Side-chain swaps in a nanobody against an M48 family peptidase

The target is an M48 family peptidase from unclassified Chloroflexota.

Target sequence: MPVKVDQIVRSKRKTLALIVKPDGSLVVRAPLRVSEKSIREFIEHHAEWIKKKQAEALVALPPAPKQYVSGELFMYLGNAYPLEIVKGQKKPLLLEENFKLAESVRDHARLAFERWYRVQARQVLTERVNLYSSQYSFQYKRIGITSARTRWGSCSADGSLNFSWRLILTPIEAVDYVILHELVHTVFHNHSRKFWNKVETIMPDYKERRKWLRKNGQQLML

Starting nanobody, numbered sequentially along the chain: EVQLVESGGGLVQAGGSLGLSCSASGLTVNSYEMGWYRQAPGKQREFVARINYRGITKYADTVKGRFTISRDNAKNTVYLQMNSLKPEDTAVYYCSSEFFGKTDYWGQGTLVTVSS

The predicted pose of the binder on its target:
Amino acid sequence: MPVKVDQIVRSKRKTLALIVKPDGSLVVRAPLRVSEKSIREFIEHHAEWIKKKQAEALVALPPAPKQYVSGELFMYLGNAYPLEIVKGQKKPLLLEENFKLAESVRDHARLAFERWYRVQARQVLTERVNLYSSQYSFQYKRIGITSARTRWGSCSADGSLNFSWRLILTPIEAVDYVILHELVHTVFHNHSRKFWNKVETIMPDYKERRKWLRKNGQQLML
Amino acid sequence: EVQLVESGGGLVQAGGSLGLSCSASGLTVNSYEMGWYRQAPGKQREFVARINYRGITKYADTVKGRFTISRDNAKNTVYLQMNSLKPEDTAVYYCSSEFFGKTDYWGQGTLVTVSS
């Protein structure tokens, strides 16, 4: 089941509607005579919208420890995915339509998620760093993945870039902003007018991306 | 200020081809999900194609196999190659961009007319 429906409410209406509640639950409002097949097709057609709306709901909630239970939402690149616990799975954690956690590692679920996020962070963030560095002629020494909680990224004096694995939880627009911010530090070592002029020249919409991180970033945790 | 500017529209005979382009300013397309929509006279605007930041594409059933969306991040430009054009493809074509999950920006449109 690629998208979990929490409630189907049938009433006198002509059309299907999707509602994502503040707690992230999905409600479908349906006409009295609409088939379950039609409801499933409607949900599948809007799967991307649902994942994004559930992510918005999740970041709006106060931070709370994860319970690692079936149906619980976890973030990846700005989308929310429900957890499914799977018997007989060899890999500890997979992401397909849902996060799929092997039952055998349930007692170590947090570690399985952190390891998976770190692998994704290394792969995706390296790809995006190379995109911007090639396109805009930046030079950097190496990329590190950290567990930092107070910053998304940093650039050392020798041009080594470091990123919190938590950055992989954020939308790609925010990821790219942090990447560009640290790449520009390889040229301008403080937040001068020249620094921000370079950022703005490459990414004219950077202020809205920064605003998203300031508003939503503190809520992103395991 | 974000602007999306479409070009390449024109008149073409059925079975012909046209290439549309969308030049962006005020945003950097690298992160964006970009799309094309069209609106025929007297009809609602309808989805045509979209391409995400990794180059994964999606098409309306009516254009699959005939239209190709692509992006050039270095030129800050998105393209729609339209082949095997039909009279029902006649419409104003709009470029769009999705920012943090919302379709926030639209171009002014470019007219494509396909004659029989």

All structures and binding effects described here are computed predictions, not measurements.

Problem 1. How does D104E, in the binder's CDR3, compare with the starting design?

Solution. It scores far below the start, which remains the incumbent, or best design so far. D104 has no stable contact with the target, yet the variant cannot be docked with confidence. The contacts do not explain why one extra methylene matters so much.

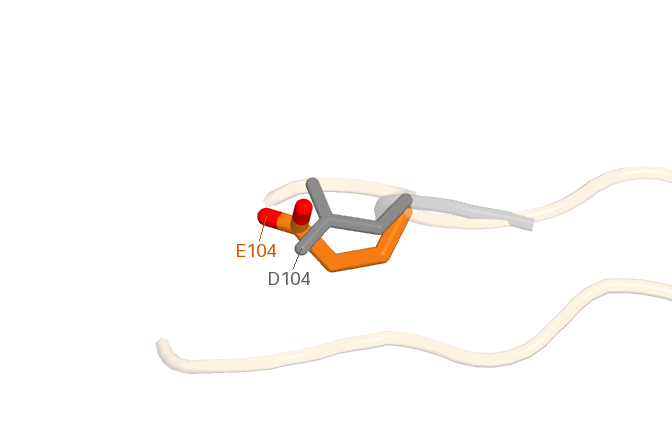
D104E is overlaid on the earlier pose, with the old side chain gray and the new one orange; target residues, blue in these close-ups, are too distant to appear here. Dashes in these pictures mark polar contacts in a single prediction; the description keeps to bonds found in a majority of the models.

Problem 2. What does N30F do in CDR1?

Solution. The swap is predicted to be advantageous and becomes the incumbent. Both residues make a backbone hydrogen bond to target R128 and lie against L131 and Y132, but phenylalanine packs against Q135 where asparagine hydrogen-bonded to it. The ring probably suits this partly greasy helical surface better. Nearby, binder T28 trades its hydrogen bond to the backbone of target I202 for one to Y136.

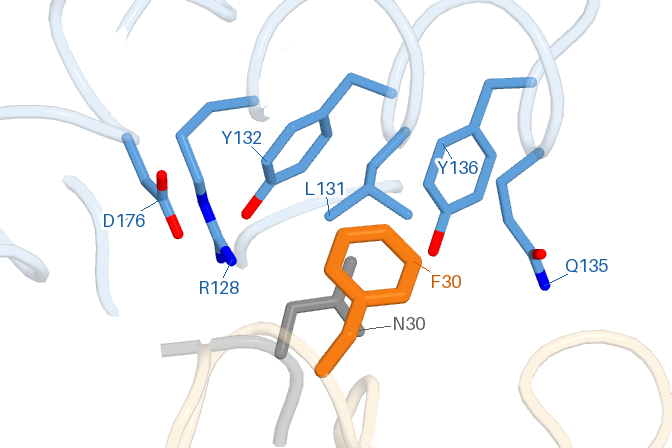
N30F is shown with target R128, L131, Y132, Q135 and Y136.

Problem 3. How do V29I/E98T, in CDR1 and CDR3, fare together?

Solution. The modelled interface improves, and both swaps are carried forward. Position 29 has no lasting target contact before or after. Binder E98 only grazes target E173, and threonine makes no persistent contact, while binder S31 regains packing against E173. Removing an acid near an acid may help, but neither swap is tested alone.

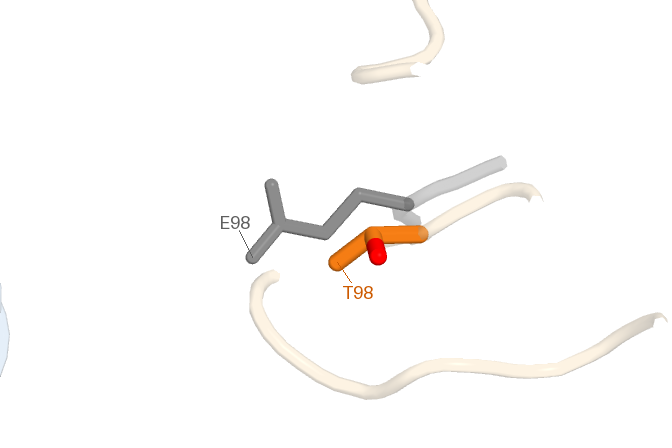
E98T is shown with no target residue near enough to draw.

Problem 4. What follows from S31K in CDR1?

Solution. The calculation strongly disfavors it. Binder S31 hydrogen-bonds to target Y132, D176 and R209 and rests against E173, whereas the lysine variant has no reliable pose. Although the nearby acids might seem to invite a positive charge, the site probably lacks room for so long a side chain.

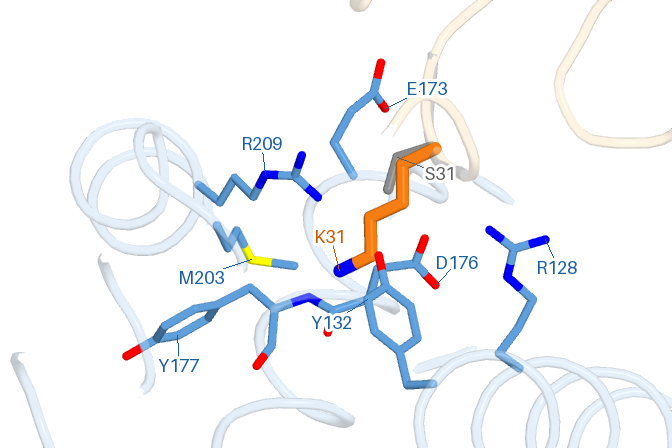
S31K is overlaid on the earlier pose among target Y132, E173, D176 and R209.

Problem 5. Where does F30Q, in CDR1, stand against the incumbent?

Solution. It scores far below. Glutamine keeps the backbone bond to target R128 and the packing against Y132, but lets go of L131 and Q135. Binder T28 also loses its bond to target Y136. A polar amide seems a poor replacement for the ring on this patch.

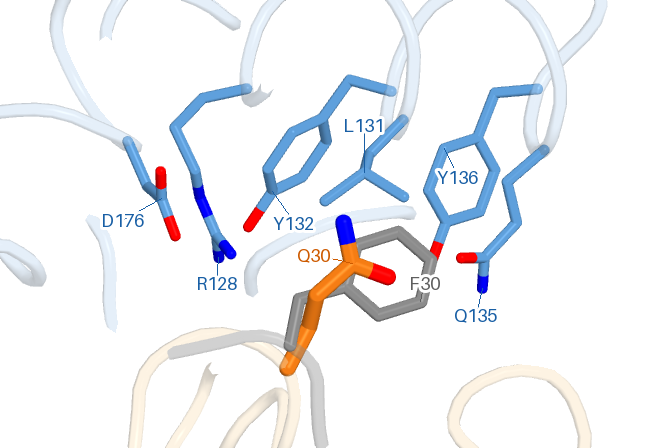
F30Q is shown with target R128, L131, Y132 and Q135.

Problem 6. What about F30L at the same position?

Solution. Leucine is predicted to be tolerated, scoring about level with the incumbent, which keeps F30. Like glutamine, it retains target R128 and Y132 and gives up L131 and Q135, although binder N73 now makes a backbone hydrogen bond to Q135. Such similar contacts with such different outcomes suggest that hydrophobic character matters here more than aromaticity.

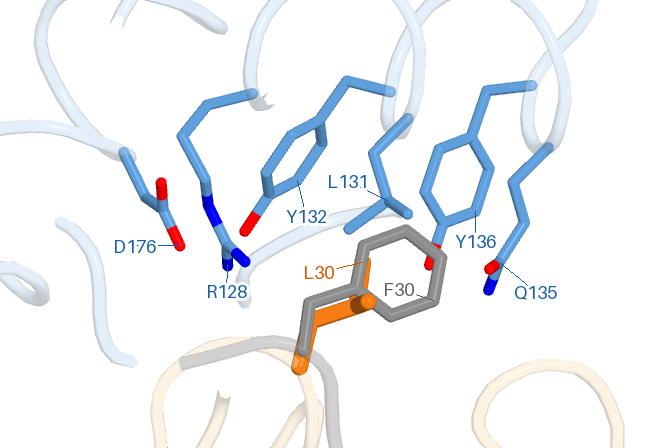
F30L is shown with target R128, L131, Y132 and Q135.

Problem 7. How does Y32W in CDR1 perform?

Solution. It is expected to reduce affinity, so Y32 stays. Tyrosine and tryptophan each hydrogen-bond to target D205, which leaves the drop unexplained by the contacts. The bulkier indole may simply fit less comfortably.

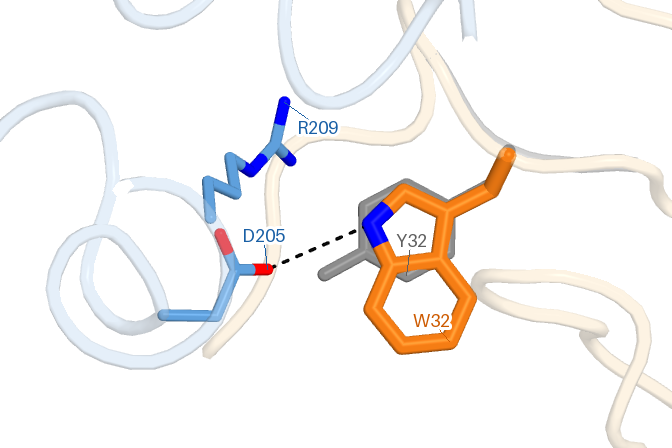
Y32W is shown beside target D205 and R209.

Problem 8. What happens with F30W/F100V, in CDR1 and CDR3?

Solution. The pair is predicted to be severely damaging. No dependable pose emerges. In the incumbent, F30 covers target L131, Y132 and Q135, while F100 packs against P171, E173, R209 and W212 and makes a backbone hydrogen bond to E173. Enlarging one ring or removing the other could be responsible, and this trial cannot separate them.

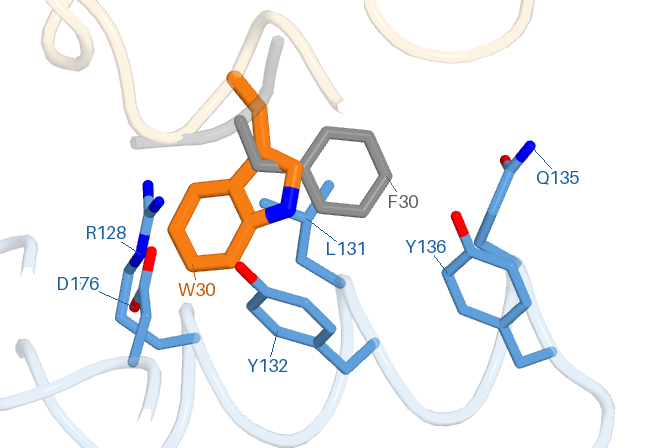
F30W is overlaid on the earlier pose near target L131, Y132 and Q135.

Problem 9. How is F100R in CDR3 judged?

Solution. It falls far below the incumbent. The variant cannot be placed confidently on the target. Arginine might seem a partner for target E173, but it presumably replaces the ring's packing against P171 and W212 poorly, and it could be repelled by R209.

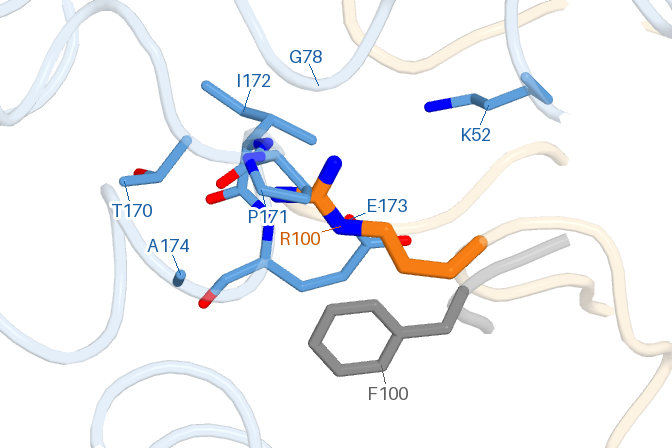
F100R is overlaid on the earlier pose near target P171, I172, E173 and A174.

Problem 10. What is the effect of F100L?

Solution. The modelled interface deteriorates, though less than with arginine. Leucine preserves the packing against target P171, E173 and W212 and the backbone bond to E173, but loses R209. A hydrophobic residue appears to hold the pose, with phenylalanine's broad face filling the site more fully.

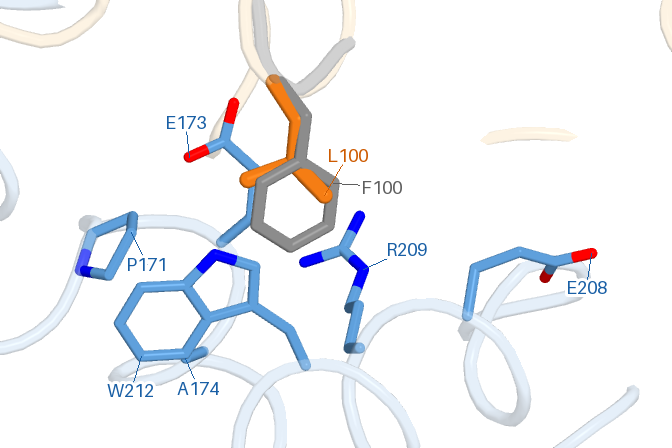
F100L is shown with target P171, E173, R209 and W212.

Problem 11. How does the CDR1 pair G26L/T28E compare?

Solution. It is heavily disfavored by the calculation. Position 26 just brushes target P204 either way. Binder E28 keeps threonine's hydrogen bond to target Y136 and adds packing there, while binder S31 loses its bond to Y132. These modest changes hardly account for the fall. Lost glycine flexibility or the added charge might, but neither is isolated.

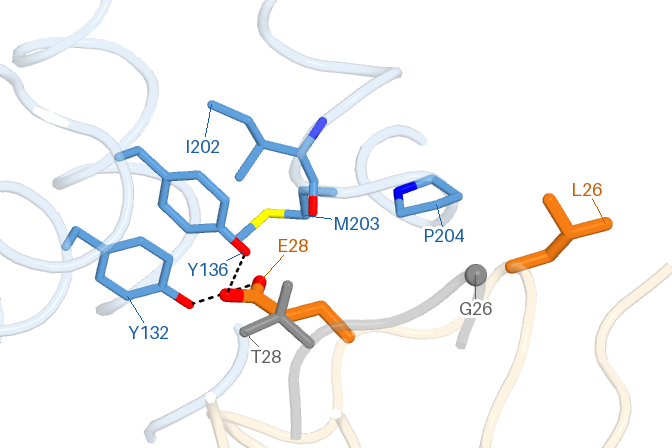
G26L/T28E is shown with target Y132, Y136, I202 and P204.

Problem 12. What do the adjacent CDR1 swaps S31N/Y32K do?

Solution. Together they are expected to reduce affinity sharply. Binder K32 turns the hydrogen bond with target D205 into a salt bridge. N31 keeps serine's bonds to target Y132 and R209 but loses D176 and the packing against E173, and binder F30 slips off Q135. Crowding at position 31 would fit the S31K result, though the blame cannot be assigned to one swap.

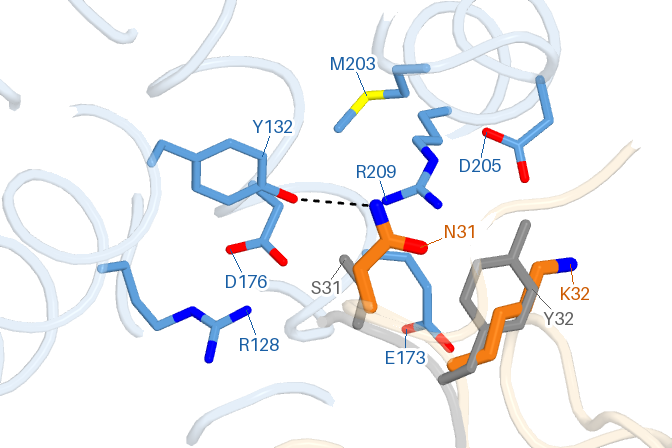
S31N/Y32K is shown with target Y132, E173, D176, D205 and R209.

Problem 13. How does Y32R in CDR1 fare?

Solution. It is expected to enhance affinity and becomes the incumbent. Arginine replaces the hydrogen bond to target D205 with a salt bridge, apparently outweighing its closeness to the positive R209. Binder F30 also gains packing against target Y136, while T28 loses its bond there. Since lysine formed a bridge too in the previous trial, that contact alone does not guarantee a gain.

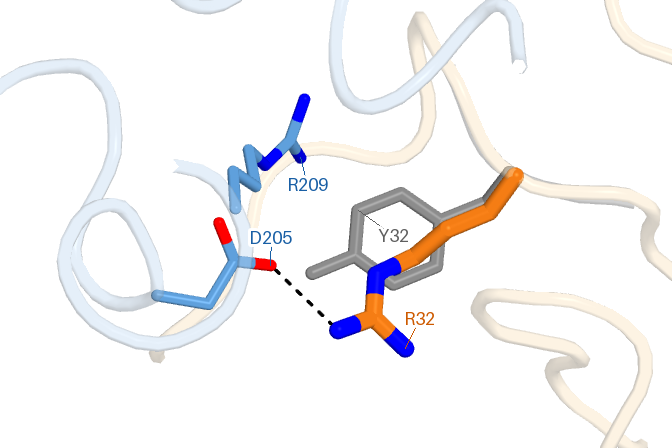
Y32R is shown beside target D205 and R209.

Problem 14. What comes of Y53S/F100Y, in CDR2 and CDR3?

Solution. The design scores far below the incumbent. Its pose is too uncertain to read. Serine removes the ring that lay against target I172, and tyrosine adds a hydroxyl to the ring that sat among P171, E173, R209 and W212. Either change could be costly.

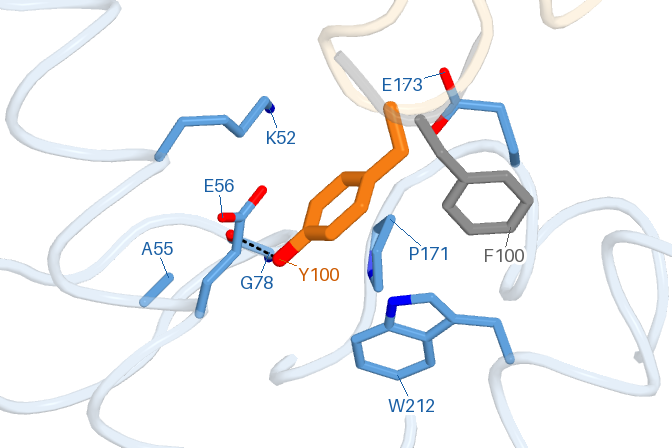
F100Y is shown with target P171, E173 and W212.

Problem 15. What does Y53N do in CDR2?

Solution. It is predicted to be highly damaging. Asparagine still touches target I172 and adds a backbone hydrogen bond to R128, and binder S31 gains packing against I172, so no lost contact explains the result. A small amide may cover the hydrophobic isoleucine much less well than an aromatic ring.

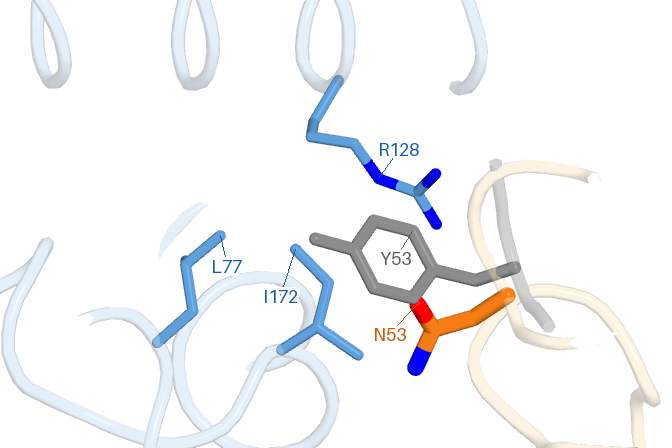
Y53N is shown with target L77, R128 and I172.

Problem 16. How does R32H in CDR1 compare?

Solution. The calculation disfavors it, and R32 stays. Histidine makes only glancing contact with target D205 and R209, so the salt bridge disappears. Binder T28 recovers its bond to the backbone of target I202, without making up the difference. Histidine, shorter and mostly neutral, probably lacks the reach and charge that suit D205.

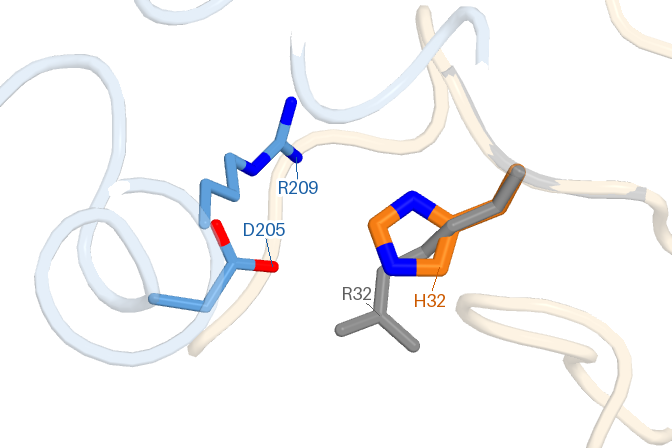
R32H is shown beside target D205 and R209.

Problem 17. What is the result of L27A/R50G, in CDR1 and CDR2?

Solution. The pair is predicted to be tolerated, with no clear gain, and is not carried forward. Binder A27 settles against target P204, which leucine only skimmed, while glycine gives up R50's salt bridge to target E48. Packing against target Y136 passes from binder F30 to T28. The bridge may be dispensable, or gains and losses may cancel.

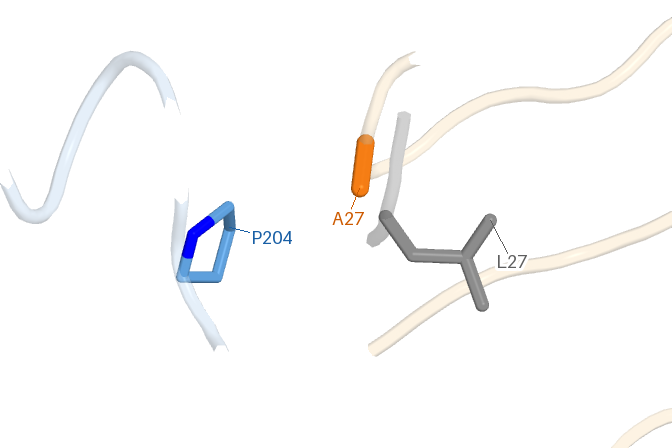
L27A is shown beside target P204.

Problem 18. How does G101K in CDR3 perform?

Solution. It scores about the same as the incumbent, which keeps G101. Glycine scarcely meets target E173, whereas lysine hydrogen-bonds to N79 and the backbone of G78. Such bonds may do little more than replace those the partners would make with water.

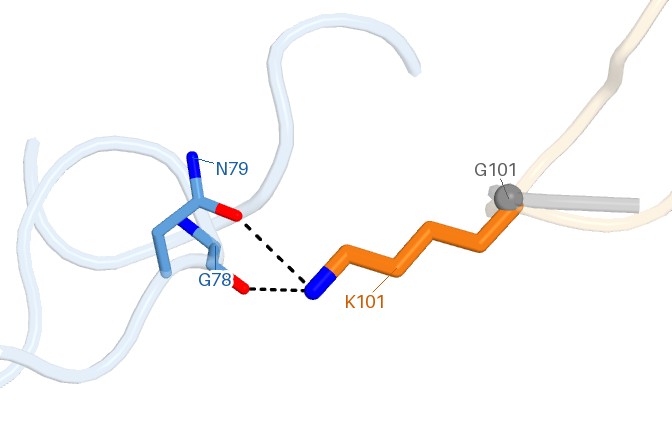
G101K is shown with target G78 and N79.

The best design overall carries V29I/N30F/Y32R/E98T. It scores far above the start, and its interface is predicted with confidence.

Final sequence: EVQLVESGGGLVQAGGSLGLSCSASGLTIFSREMGWYRQAPGKQREFVARINYRGITKYADTVKGRFTISRDNAKNTVYLQMNSLKPEDTAVYYCSSTFFGKTDYWGQGTLVTVSS

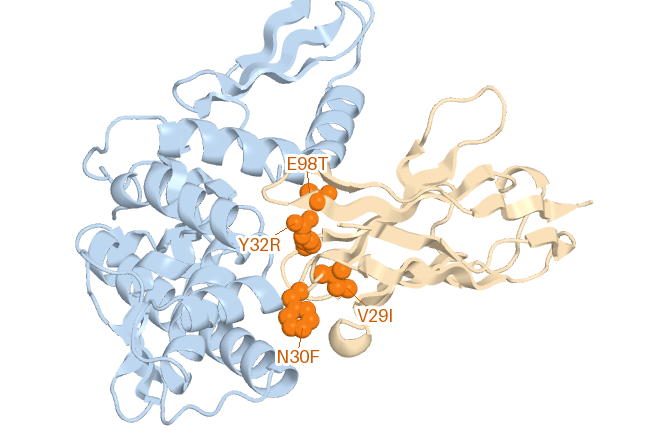
The final complex shows the target in pale blue and the binder in pale orange, with side chains that differ from the start as orange spheres.

The predictions favor an interface built on binder positions 30 to 32, 53 and 100. Position 30 suits phenylalanine, or nearly equally leucine, against the target helix bearing L131 and Y132. Position 31 suits a small serine that hydrogen-bonds to target Y132, D176 and R209, and position 32 an arginine paired with D205. Tyrosine is preferred at 53, against target I172, and phenylalanine at 100, among P171, E173, R209 and W212. Binder F99 adds packing and R54 a salt bridge to target E127, although neither is varied. I29 and T98 are favored as a pair despite lacking stable target contacts.

The calculations argue against amides at binder positions 30 and 53, lysine at 31, tryptophan or histidine at 32, arginine or leucine at 100, and glutamate at 104. They favor preserving the hydrophobic packing and the serine's hydrogen bonds, and show no clear reward for extra polar contacts from position 101.